The starting design is a helical minibinder of 75 residues, and its target is the antibiotic biosynthesis monooxygenase of Methanoculleus bourgensis.

Target sequence: MAEREPVYTTGIWLVNPGREEEFIAAWKEFAEWTSRLGGGSLEVLLLQDAEQPQRFVSVGPWKDVPAIRAWRSTPEFGAFMQRAKELCTGIHPAIMKPVVRIGERS

Starting design: SPERRARARRRREAIERLRELTRAGLMDSDVFPAALADVLDEFGEPGDEGMEAWFRDDAAAMLRALDELEKRIGE

Computed backbone of the complex, before any changes:
């Protein structure tokens, strides 16, 4: 079956208590750079847990896995990840495919 | 099969790159996370020990994690 649906990068980010604003700013800057890399406006989210402010979840769509690999090959990705390592106690990345979608309009 | 040989080659290359960076003392470099991500792609996981080793800057633990993954190259 042809791959017509996007793939997603996800991340669980466990930030050192008290460093949350630094993490948000760093993630935002990197996400803005990332959006320019693909030449378009990919919608990405960084979500903060309402009860545990140190816990974040990110979700971002990609055309395909090769696009993810190209992105991760950049020095900008490496620099952000080393910064995130300084700000976090844990990072859990994943590549995921959508298996259910409700309410999407073409 | 050609697909299995290609996967084994990619796995070997990913492991060797990360091992080289680890031995060179470059776990804190901007090129290390990309090399780590390549291992994740090829094996589905670097193992809990690999991620923990990176967070702790523990080169010996990283090398042990890579030695374990090397046993799975042909799987």
């Amino acid at each position: 079956m042809a791959e017509r649906e996007p793939v997603y990068t996800t991340g669980i980010w466990l930030v050192n208590p008290g460093r949350e604003e630094e993490f948000i700013a760093a993630w935002k800057e990197f996400a803005e750079w990332t959006s320019r890399l693909g030449g378009g406006s990919l919608e990405v989210l960084l979500l903060q847990d309402a009860e545990q402010p140190q816990r974040f979840v990110s979700v971002g769509p990609w055309k395909d896995v090769p696009a993810i690999r190209a992105w991760r090959s950049t020095p900008e990705f490496g620099a952000f990840m080393q910064r995130a390592k300084e700000l976090c106690t844990g990072i859990h990345p994943a590549i995921m495919k959508p298996v259910v979608r409700i309410g999407e309009r073409s | 099969s050609p697909e299995r040989r290609a996967r084994a080659r990619r796995r070997r290359e990913a492991i060797e790159r990360l091992r080289e960076l680890t031995r060179a003392g470059l776990m804190d470099s901007d090129v290390f996370p990309a090399a780590l991500a390549d291992v994740l792609d090829e094996f589905g996981e670097p193992g809990d020990e690999g991620m923990e080793a990176w967070f702790r800057d523990d080169a010996a633990a990283m090398l042990r994690a890579l030695d374990e993954l090397e046993k799975r190259i042909g799987e």

All structures and outcomes here are computed predictions about the interface, not measurements.

The binder's second helix lies along a helical stretch of the target, from Arg69 to Gln82, and the loop before it hydrogen-bonds to the target's Gln82. Its third helix meets the target's Met81, Lys85 and the strand from Thr89 to Ile91. Each trial mutates the reference, meaning the best binder so far.

## Trial 1: F55Y

Q: The binder's Phe55 packs against the target's Lys85 and Cys88 through Ile91. Consider F55Y. Does it raise, lower or preserve predicted binding?

A: It lowers it, so the reference stays. Tyr55 hydrogen-bonds to the target backbone at Gly90 and Ile91 but leaves Lys85 and Cys88. The new bonds may not repay the cost of taking a hydroxyl out of water.

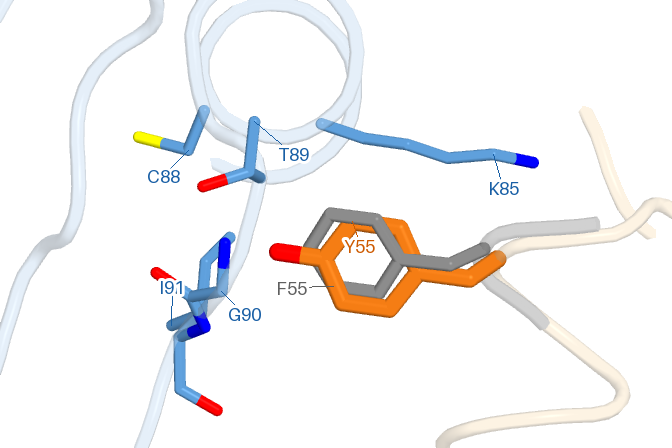
F55Y beside the target's Lys85 and Cys88 through Ile91, with the old side chain gray, the new one orange and target residues blue. Dashes in these pictures mark polar contacts in a single prediction; some don't hold up in repeat predictions, and the text doesn't count them.

## Trial 2: D28Y and E42W

Q: The binder's loop residue Asp28 grazes the target's Gln82, and Glu42, in the second helix, forms a salt bridge with the target's Arg69. Do D28Y and E42W bring about stronger predicted binding?

A: No, it weakens greatly, and no reliable bound arrangement emerges. Trading acids for bulky rings may suit this positively charged surface poorly, though neither mutation can be blamed alone.

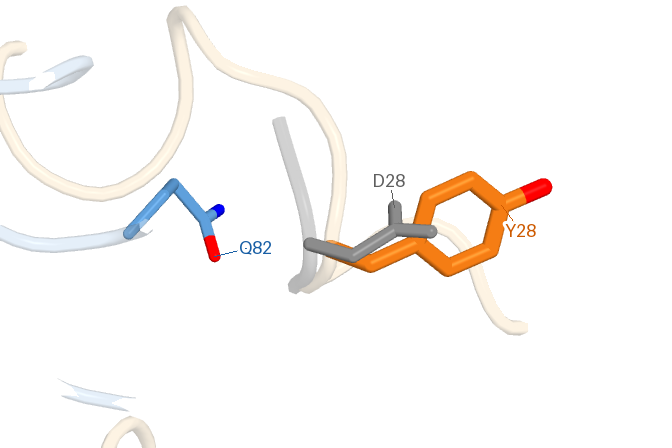
D28Y near the target's Gln82.

## Trial 3: M51L

Q: Met51, in the binder's third helix, rests on the target's Ile91. Is binding expected to get worse or better with M51L?

A: Much worse, most likely. Leu51 meets the target's Met81 and Pro93 instead, and the binder shifts, losing its contacts from Asp30 to Gly78 and Ala79 and from Pro33 to Phe77. Leucine is also hydrophobic, so its shorter, branched shape is the probable trouble.

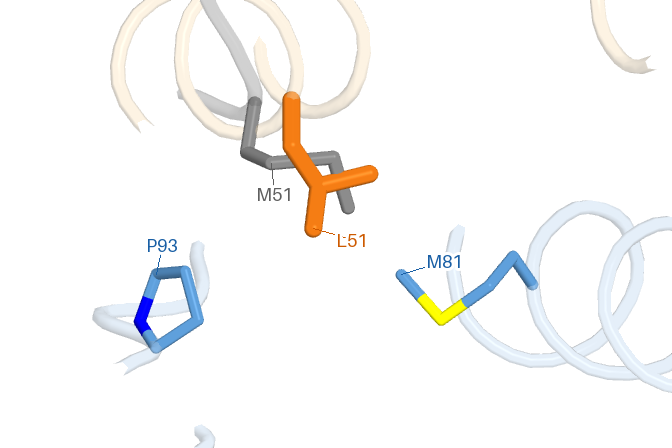
M51L with the target's Met81 and Pro93, the old binder laid onto the new pose.

## Trial 4: M27R and D41N

Q: The binder's Met27 makes a backbone hydrogen bond with the target's Gln82, while Asp41 forms salt bridges with the target's Arg69 and Arg72. Do M27R and D41N cost any predicted binding?

A: Yes, a great deal, and the binder can no longer be placed with confidence. Asparagine lacks the charge that pairs with the arginines, and Arg27 adds a positive charge to a binder facing basic residues. Either could be responsible.

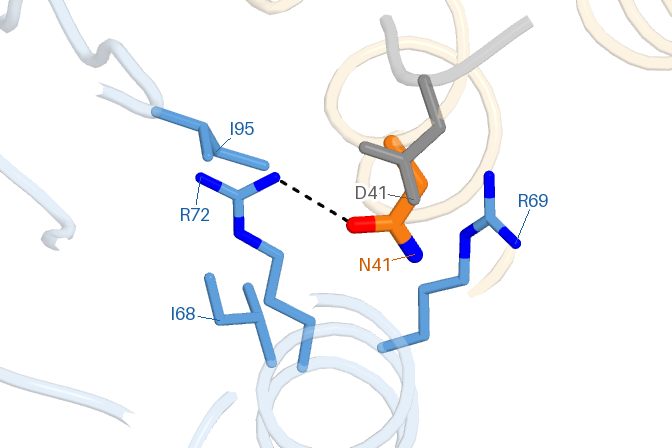
D41N among the target's Ile68, Arg69, Arg72 and Ile95.

## Trial 5: F55Q

Q: F55Q replaces the binder ring lying along the target's Lys85 and Cys88 through Ile91. Does the variant retain, exceed or fall short of the reference's predicted binding?

A: It roughly retains it, and the reference is unchanged. Gln55 packs only on the target's Gly90, while the binder's Pro33 leaves Phe77 and its Glu42 leaves Arg69. The contacts do not explain why these losses cost so little.

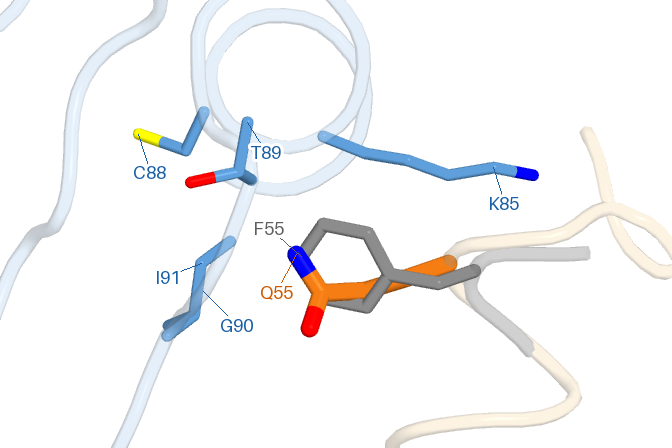
F55Q beside the target's Lys85 and Cys88 through Ile91.

## Trial 6: D30P and A37Y

Q: The binder's loop residue Asp30 sits on the target's Gly78 and Ala79, and Ala37, in the second helix, touches the target's Arg72. Do D30P and A37Y raise, lower or preserve predicted binding?

A: They raise it, and both enter the new reference. Tyr37 spans the target's Arg72, Phe77, Met81 and Pro93, while Pro30 keeps Gly78. The binder's Asp28 now pairs with Lys85, and Asp38 replaces Glu42 at Arg69, though Trp54 loses a backbone hydrogen bond to Lys85.

The ring plausibly covers a hydrophobic patch beyond alanine's reach, and proline may stiffen the loop. Their shares of the gain cannot be separated.

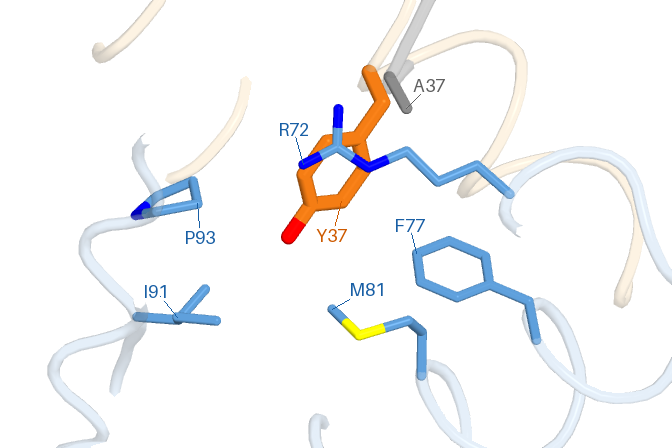
A37Y among the target's Arg72, Phe77, Met81, Ile91 and Pro93.

## Trial 7: W54L

Q: Trp54, in the binder's third helix, packs on the target's Met81 and Lys85. Does W54L bring about stronger predicted binding?

A: No, it becomes far weaker, with no dependable model of the complex. Leucine probably lacks the broad, flat face needed to cover methionine and the hydrocarbon stem of lysine.

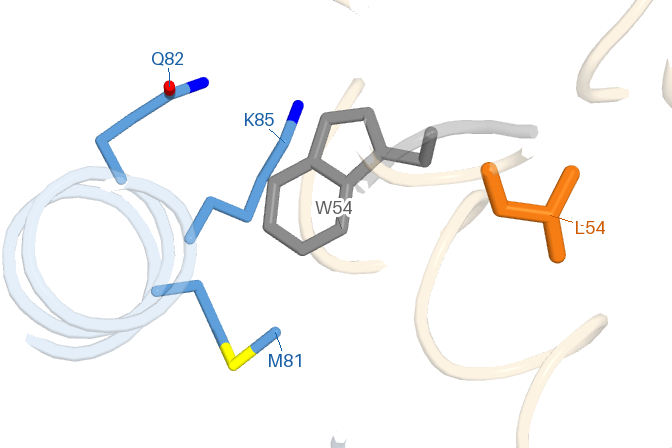
W54L beside the target's Met81, Gln82 and Lys85.

## Trial 8: F32G

Q: Phe32, in the binder's second helix, only brushes the target's Gln82. Should we expect worse or better binding with F32G?

A: Far worse, by the prediction. Gly32 has no lasting target contact. The binder's Met27 loses its bond to Gln82 and Asp41 its salt bridge to Arg69, although Glu42 and Trp54 regain their earlier bonds. Phe32 may brace the binder's own fold, which tiny, flexible glycine would do poorly.

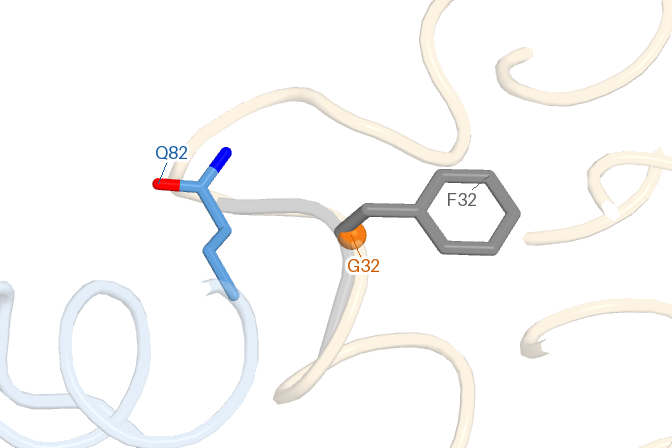
F32G near the target's Gln82.

## Trial 9: F55H

Q: The binder's Phe55 still covers the target's Lys85 and Cys88 through Ile91. Does F55H cost anything in computed binding?

A: Yes, predicted binding drops. His55 hydrogen-bonds to the target backbone at Lys85 and Cys88 but leaves Ile91. The binder's Trp54 gains contacts, while Asp38 loses Arg69. As with tyrosine, a polar ring may fit less comfortably here, though polarity alone cannot be the cause, since glutamine is tolerated.

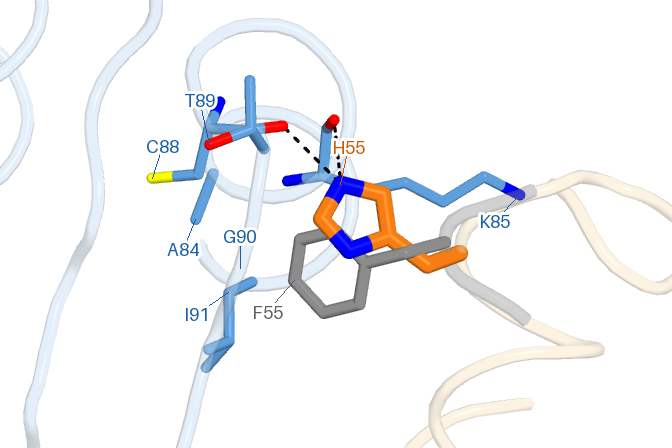
F55H beside the target's Ala84, Lys85 and Cys88 through Ile91.

## Trial 10: D28G and Y37W

Q: The binder's Asp28 pairs with the target's Lys85, and Tyr37 covers the target's Arg72, Phe77, Met81 and Pro93. With D28G and Y37W, does the design retain, exceed or fall short of the reference's predicted binding?

A: It about retains it, and neither mutation is kept. Trp37 covers the same patch, suggesting that either large ring fits. Gly28 gives up the salt bridge and merely skims the target's Gln82, and the binder's Met51 loses touch with Pro93. A gain from one mutation could be hiding a loss from the other.

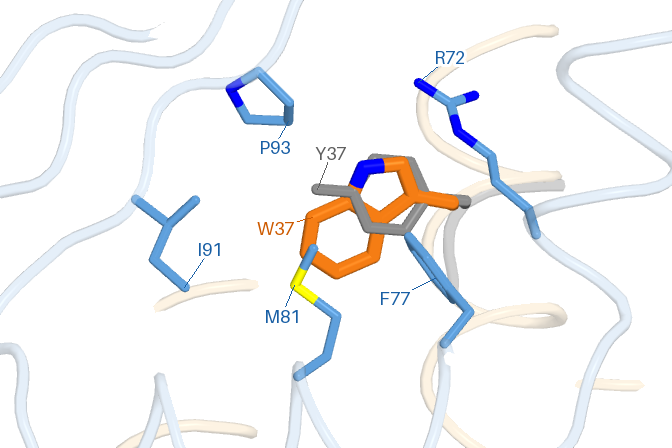
Y37W among the target's Arg72, Phe77, Met81, Ile91 and Pro93.

## Trial 11: L40Q and F55Y

Q: Leu40, in the binder's second helix, lightly touches the target's Pro93, and Phe55 lies along the target's Lys85 and nearby strand. Do L40Q and F55Y raise, lower or preserve predicted binding?

A: They lower it sharply. Gln40 makes no consistent contact, Tyr55 only grazes the target's Lys85, Thr89 and Ile91, and the binder's Asp38 loses Arg69. F55Y is already unfavorable in the starting design, and polar Gln40 may add to the harm by loosening the binder's core.

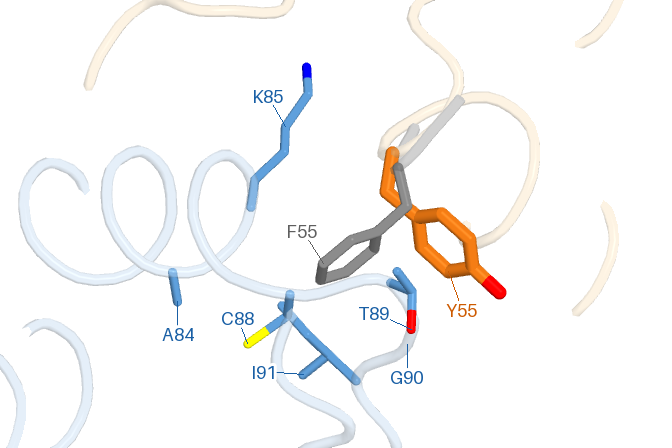
F55Y beside the target's Ala84, Lys85 and Cys88 through Ile91.

## Trial 12: D28L

Q: The binder's Asp28 forms a salt bridge with the target's Lys85. Does D28L bring about stronger modelled binding?

A: No, the model shows weaker binding. Leu28 makes a backbone hydrogen bond to the target's Gln82 and the binder's Trp54 regains one to Lys85, but the salt bridges from Asp28 and Asp38 disappear. Lost charge may contribute. Since the Gly28 variant holds level, hydrophobic bulk in this loop may matter too.

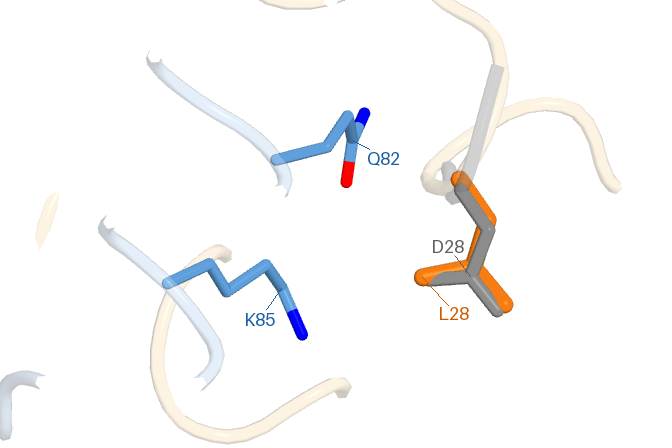
D28L near the target's Gln82 and Lys85.

## Trial 13: P30Y and F32H

Q: The binder's Pro30 rests on the target's Gly78, and Phe32 just reaches the target's Gln82. Is binding predicted to get worse or better with P30Y and F32H?

A: Much worse, most likely. Tyr30 reaches the target's Pro75 as well as Gly78, but the binder's Pro33 comes off Gly78 and His32 finds no stable partner. This fits a structural role for Phe32, although losing the rigid proline could also be responsible.

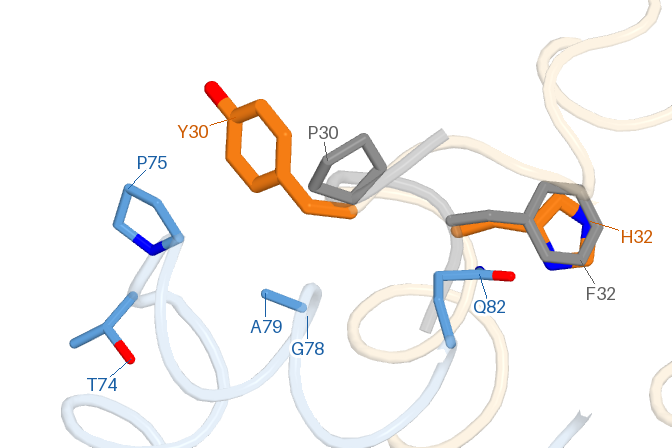
P30Y and F32H near the target's Thr74, Pro75, Gly78, Ala79 and Gln82.

## Trial 14: Y37R and F55Y

Q: The binder's Tyr37 covers the target's Arg72, Phe77, Met81 and Pro93, and Phe55 follows the target's Lys85 and adjoining strand. Do Y37R and F55Y cost any predicted binding?

A: Yes, the loss is large, and the binder's position becomes uncertain. Arg37 would bring a positive charge onto a hydrophobic patch beside the target's Arg72. That is a plausible penalty, but F55Y carries one of its own.

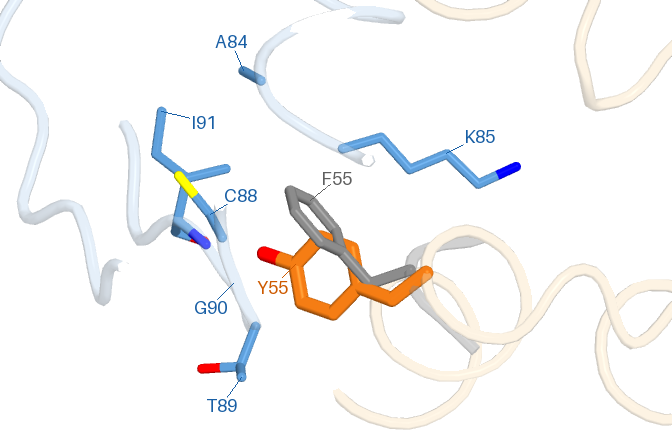
F55Y with the target's Ala84, Lys85 and Cys88 through Ile91, the variant laid onto the earlier design's pose.

## Trial 15: A34G

Q: Ala34, in the binder's second helix, has only slight contact with the target's Arg72 and Ser73. Does A34G retain, exceed or fall short of the reference's predicted binding?

A: It essentially retains it and is not carried forward. Gly34 skims the target's Arg72 and Phe77, and the binder's Trp54 picks up Gln82. Alanine's methyl group seems to contribute little here.

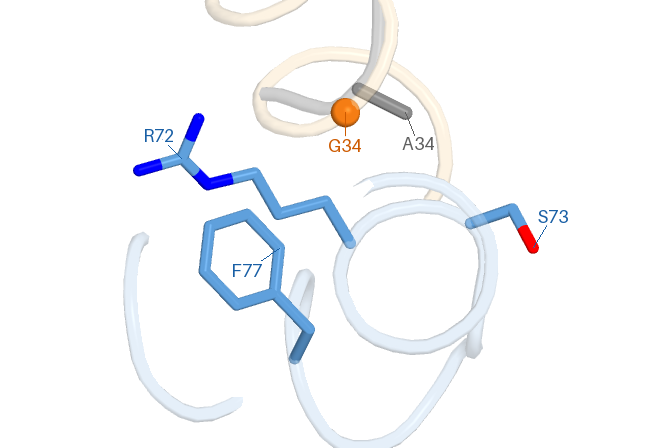
A34G near the target's Arg72, Ser73 and Phe77.

## Trial 16: W54Q

Q: The binder's Trp54 lies against the target's Met81 and Lys85. Consider W54Q. Does it raise, lower or preserve predicted binding?

A: It lowers it greatly, leaving no trustworthy bound model. Polar glutamine and hydrophobic leucine both fare badly here, which suggests that the missing aromatic ring is the problem.

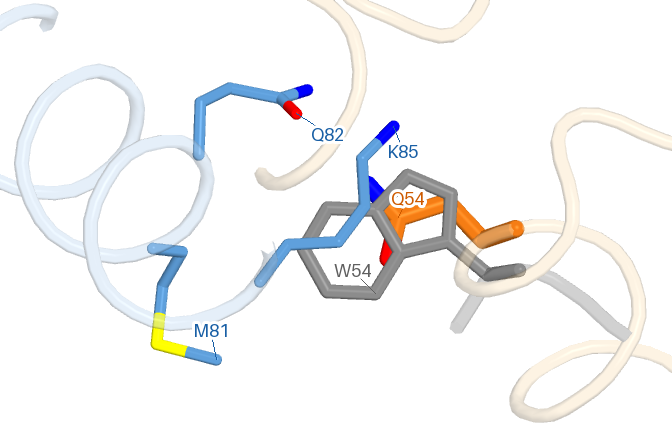
W54Q beside the target's Met81, Gln82 and Lys85.

## Trial 17: D38H and E42D

Q: In the binder's second helix, Asp38 pairs with the target's Arg69, which Glu42 hardly reaches. Do D38H and E42D bring about stronger predicted binding?

A: No, it weakens. Asp42 takes up the salt bridge, but His38 has no settled contact and the binder's Asp41 loses its pairing with Arg69. The binder's Asp28 also leaves Lys85 and Met51 leaves Ile91, while Pro30, Ala34 and Trp54 gain packing. Thinning and rearranging the acidic cluster may tilt the binder unfavorably.

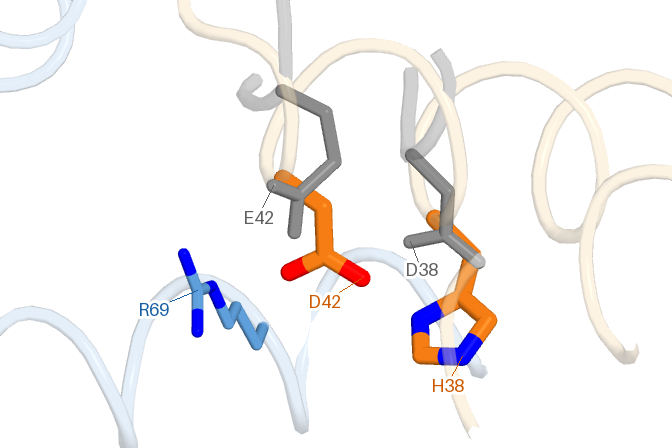
E42D and D38H near the target's Arg69.

## Trial 18: W54F

Q: W54F changes the binder side chain resting on the target's Met81 and Lys85. Is binding expected to get worse or better?

A: Better, most likely, and this variant becomes the reference. Phe54 packs on the target's Met81, Gln82 and Lys85. The binder's Phe55 now reaches Met81, Met27 gains a backbone hydrogen bond to Lys85, and Asp57 packs against that lysine, although Asp38 loses Arg69. The smaller ring probably keeps the flat face that leucine and glutamine lack while letting its neighbors settle closer.

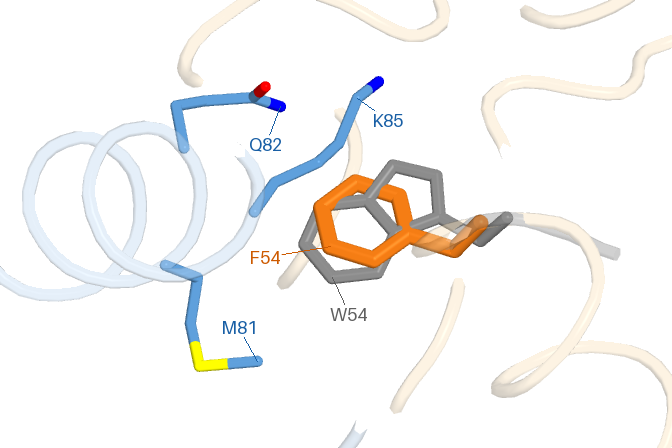
W54F beside the target's Met81, Gln82 and Lys85.

## Trial 19: M51E

Q: The binder's Met51 packs on the target's Ile91. Does M51E cost anything in predicted binding?

A: Yes, a large amount, so the reference stands. Glu51 packs on the target's Pro93 instead, putting a charge on a hydrophobic surface. Like leucine, it leaves Ile91, suggesting that this spot needs methionine's combination of reach, flexibility and nonpolar character.

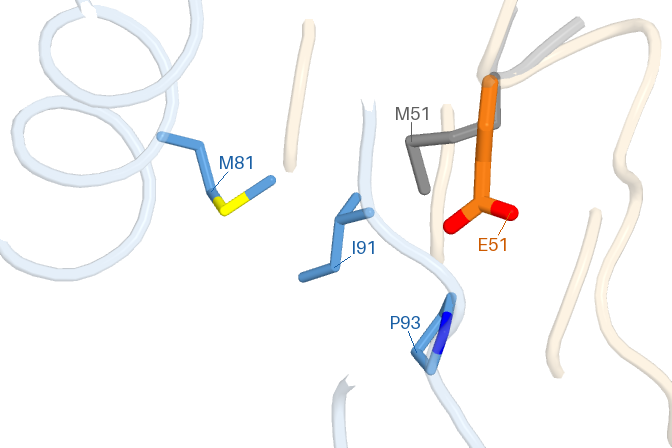
M51E near the target's Met81, Ile91 and Pro93.

## What the target wants

The best design overall carries D30P, A37Y and W54F. It is predicted to bind better than the start, and its interface is modelled with confidence.

Final design: SPERRARARRRREAIERLRELTRAGLMDSPVFPAALYDVLDEFGEPGDEGMEAFFRDDAAAMLRALDELEKRIGE

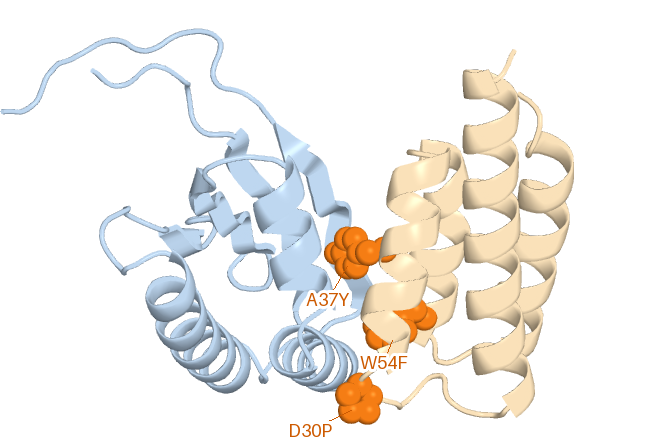
The whole final complex, with the target pale blue, the binder pale orange and side chains that differ from the start as orange spheres.

The predictions favor a hydrophobic center built around the target's Met81. Binder position 37 suits a large aromatic ring over Arg72, Phe77, Met81 and Pro93, with Pro33 packing nearby. Position 54 needs an aromatic ring, preferably phenylalanine, and position 51 favors methionine against Ile91. Phenylalanine is a sound choice at 55, although glutamine does about as well in the starting design.

Around that center, the models favor binder acids facing the target's basic residues: Asp41 for Arg69 and Arg72, and Asp28 and Asp57 for Lys85. The binder's Met27 and Ser29 add backbone hydrogen bonds with Gln82, and Phe32 is worth keeping despite its slight contact.

The predictions argue against leucine or glutamine at 54, leucine or glutamate at 51, tyrosine or histidine at 55, glycine at 32 and leucine at 28. With less certainty, because those mutations come in pairs, they also discourage a positive charge at 37 and removing acids near the target's arginines.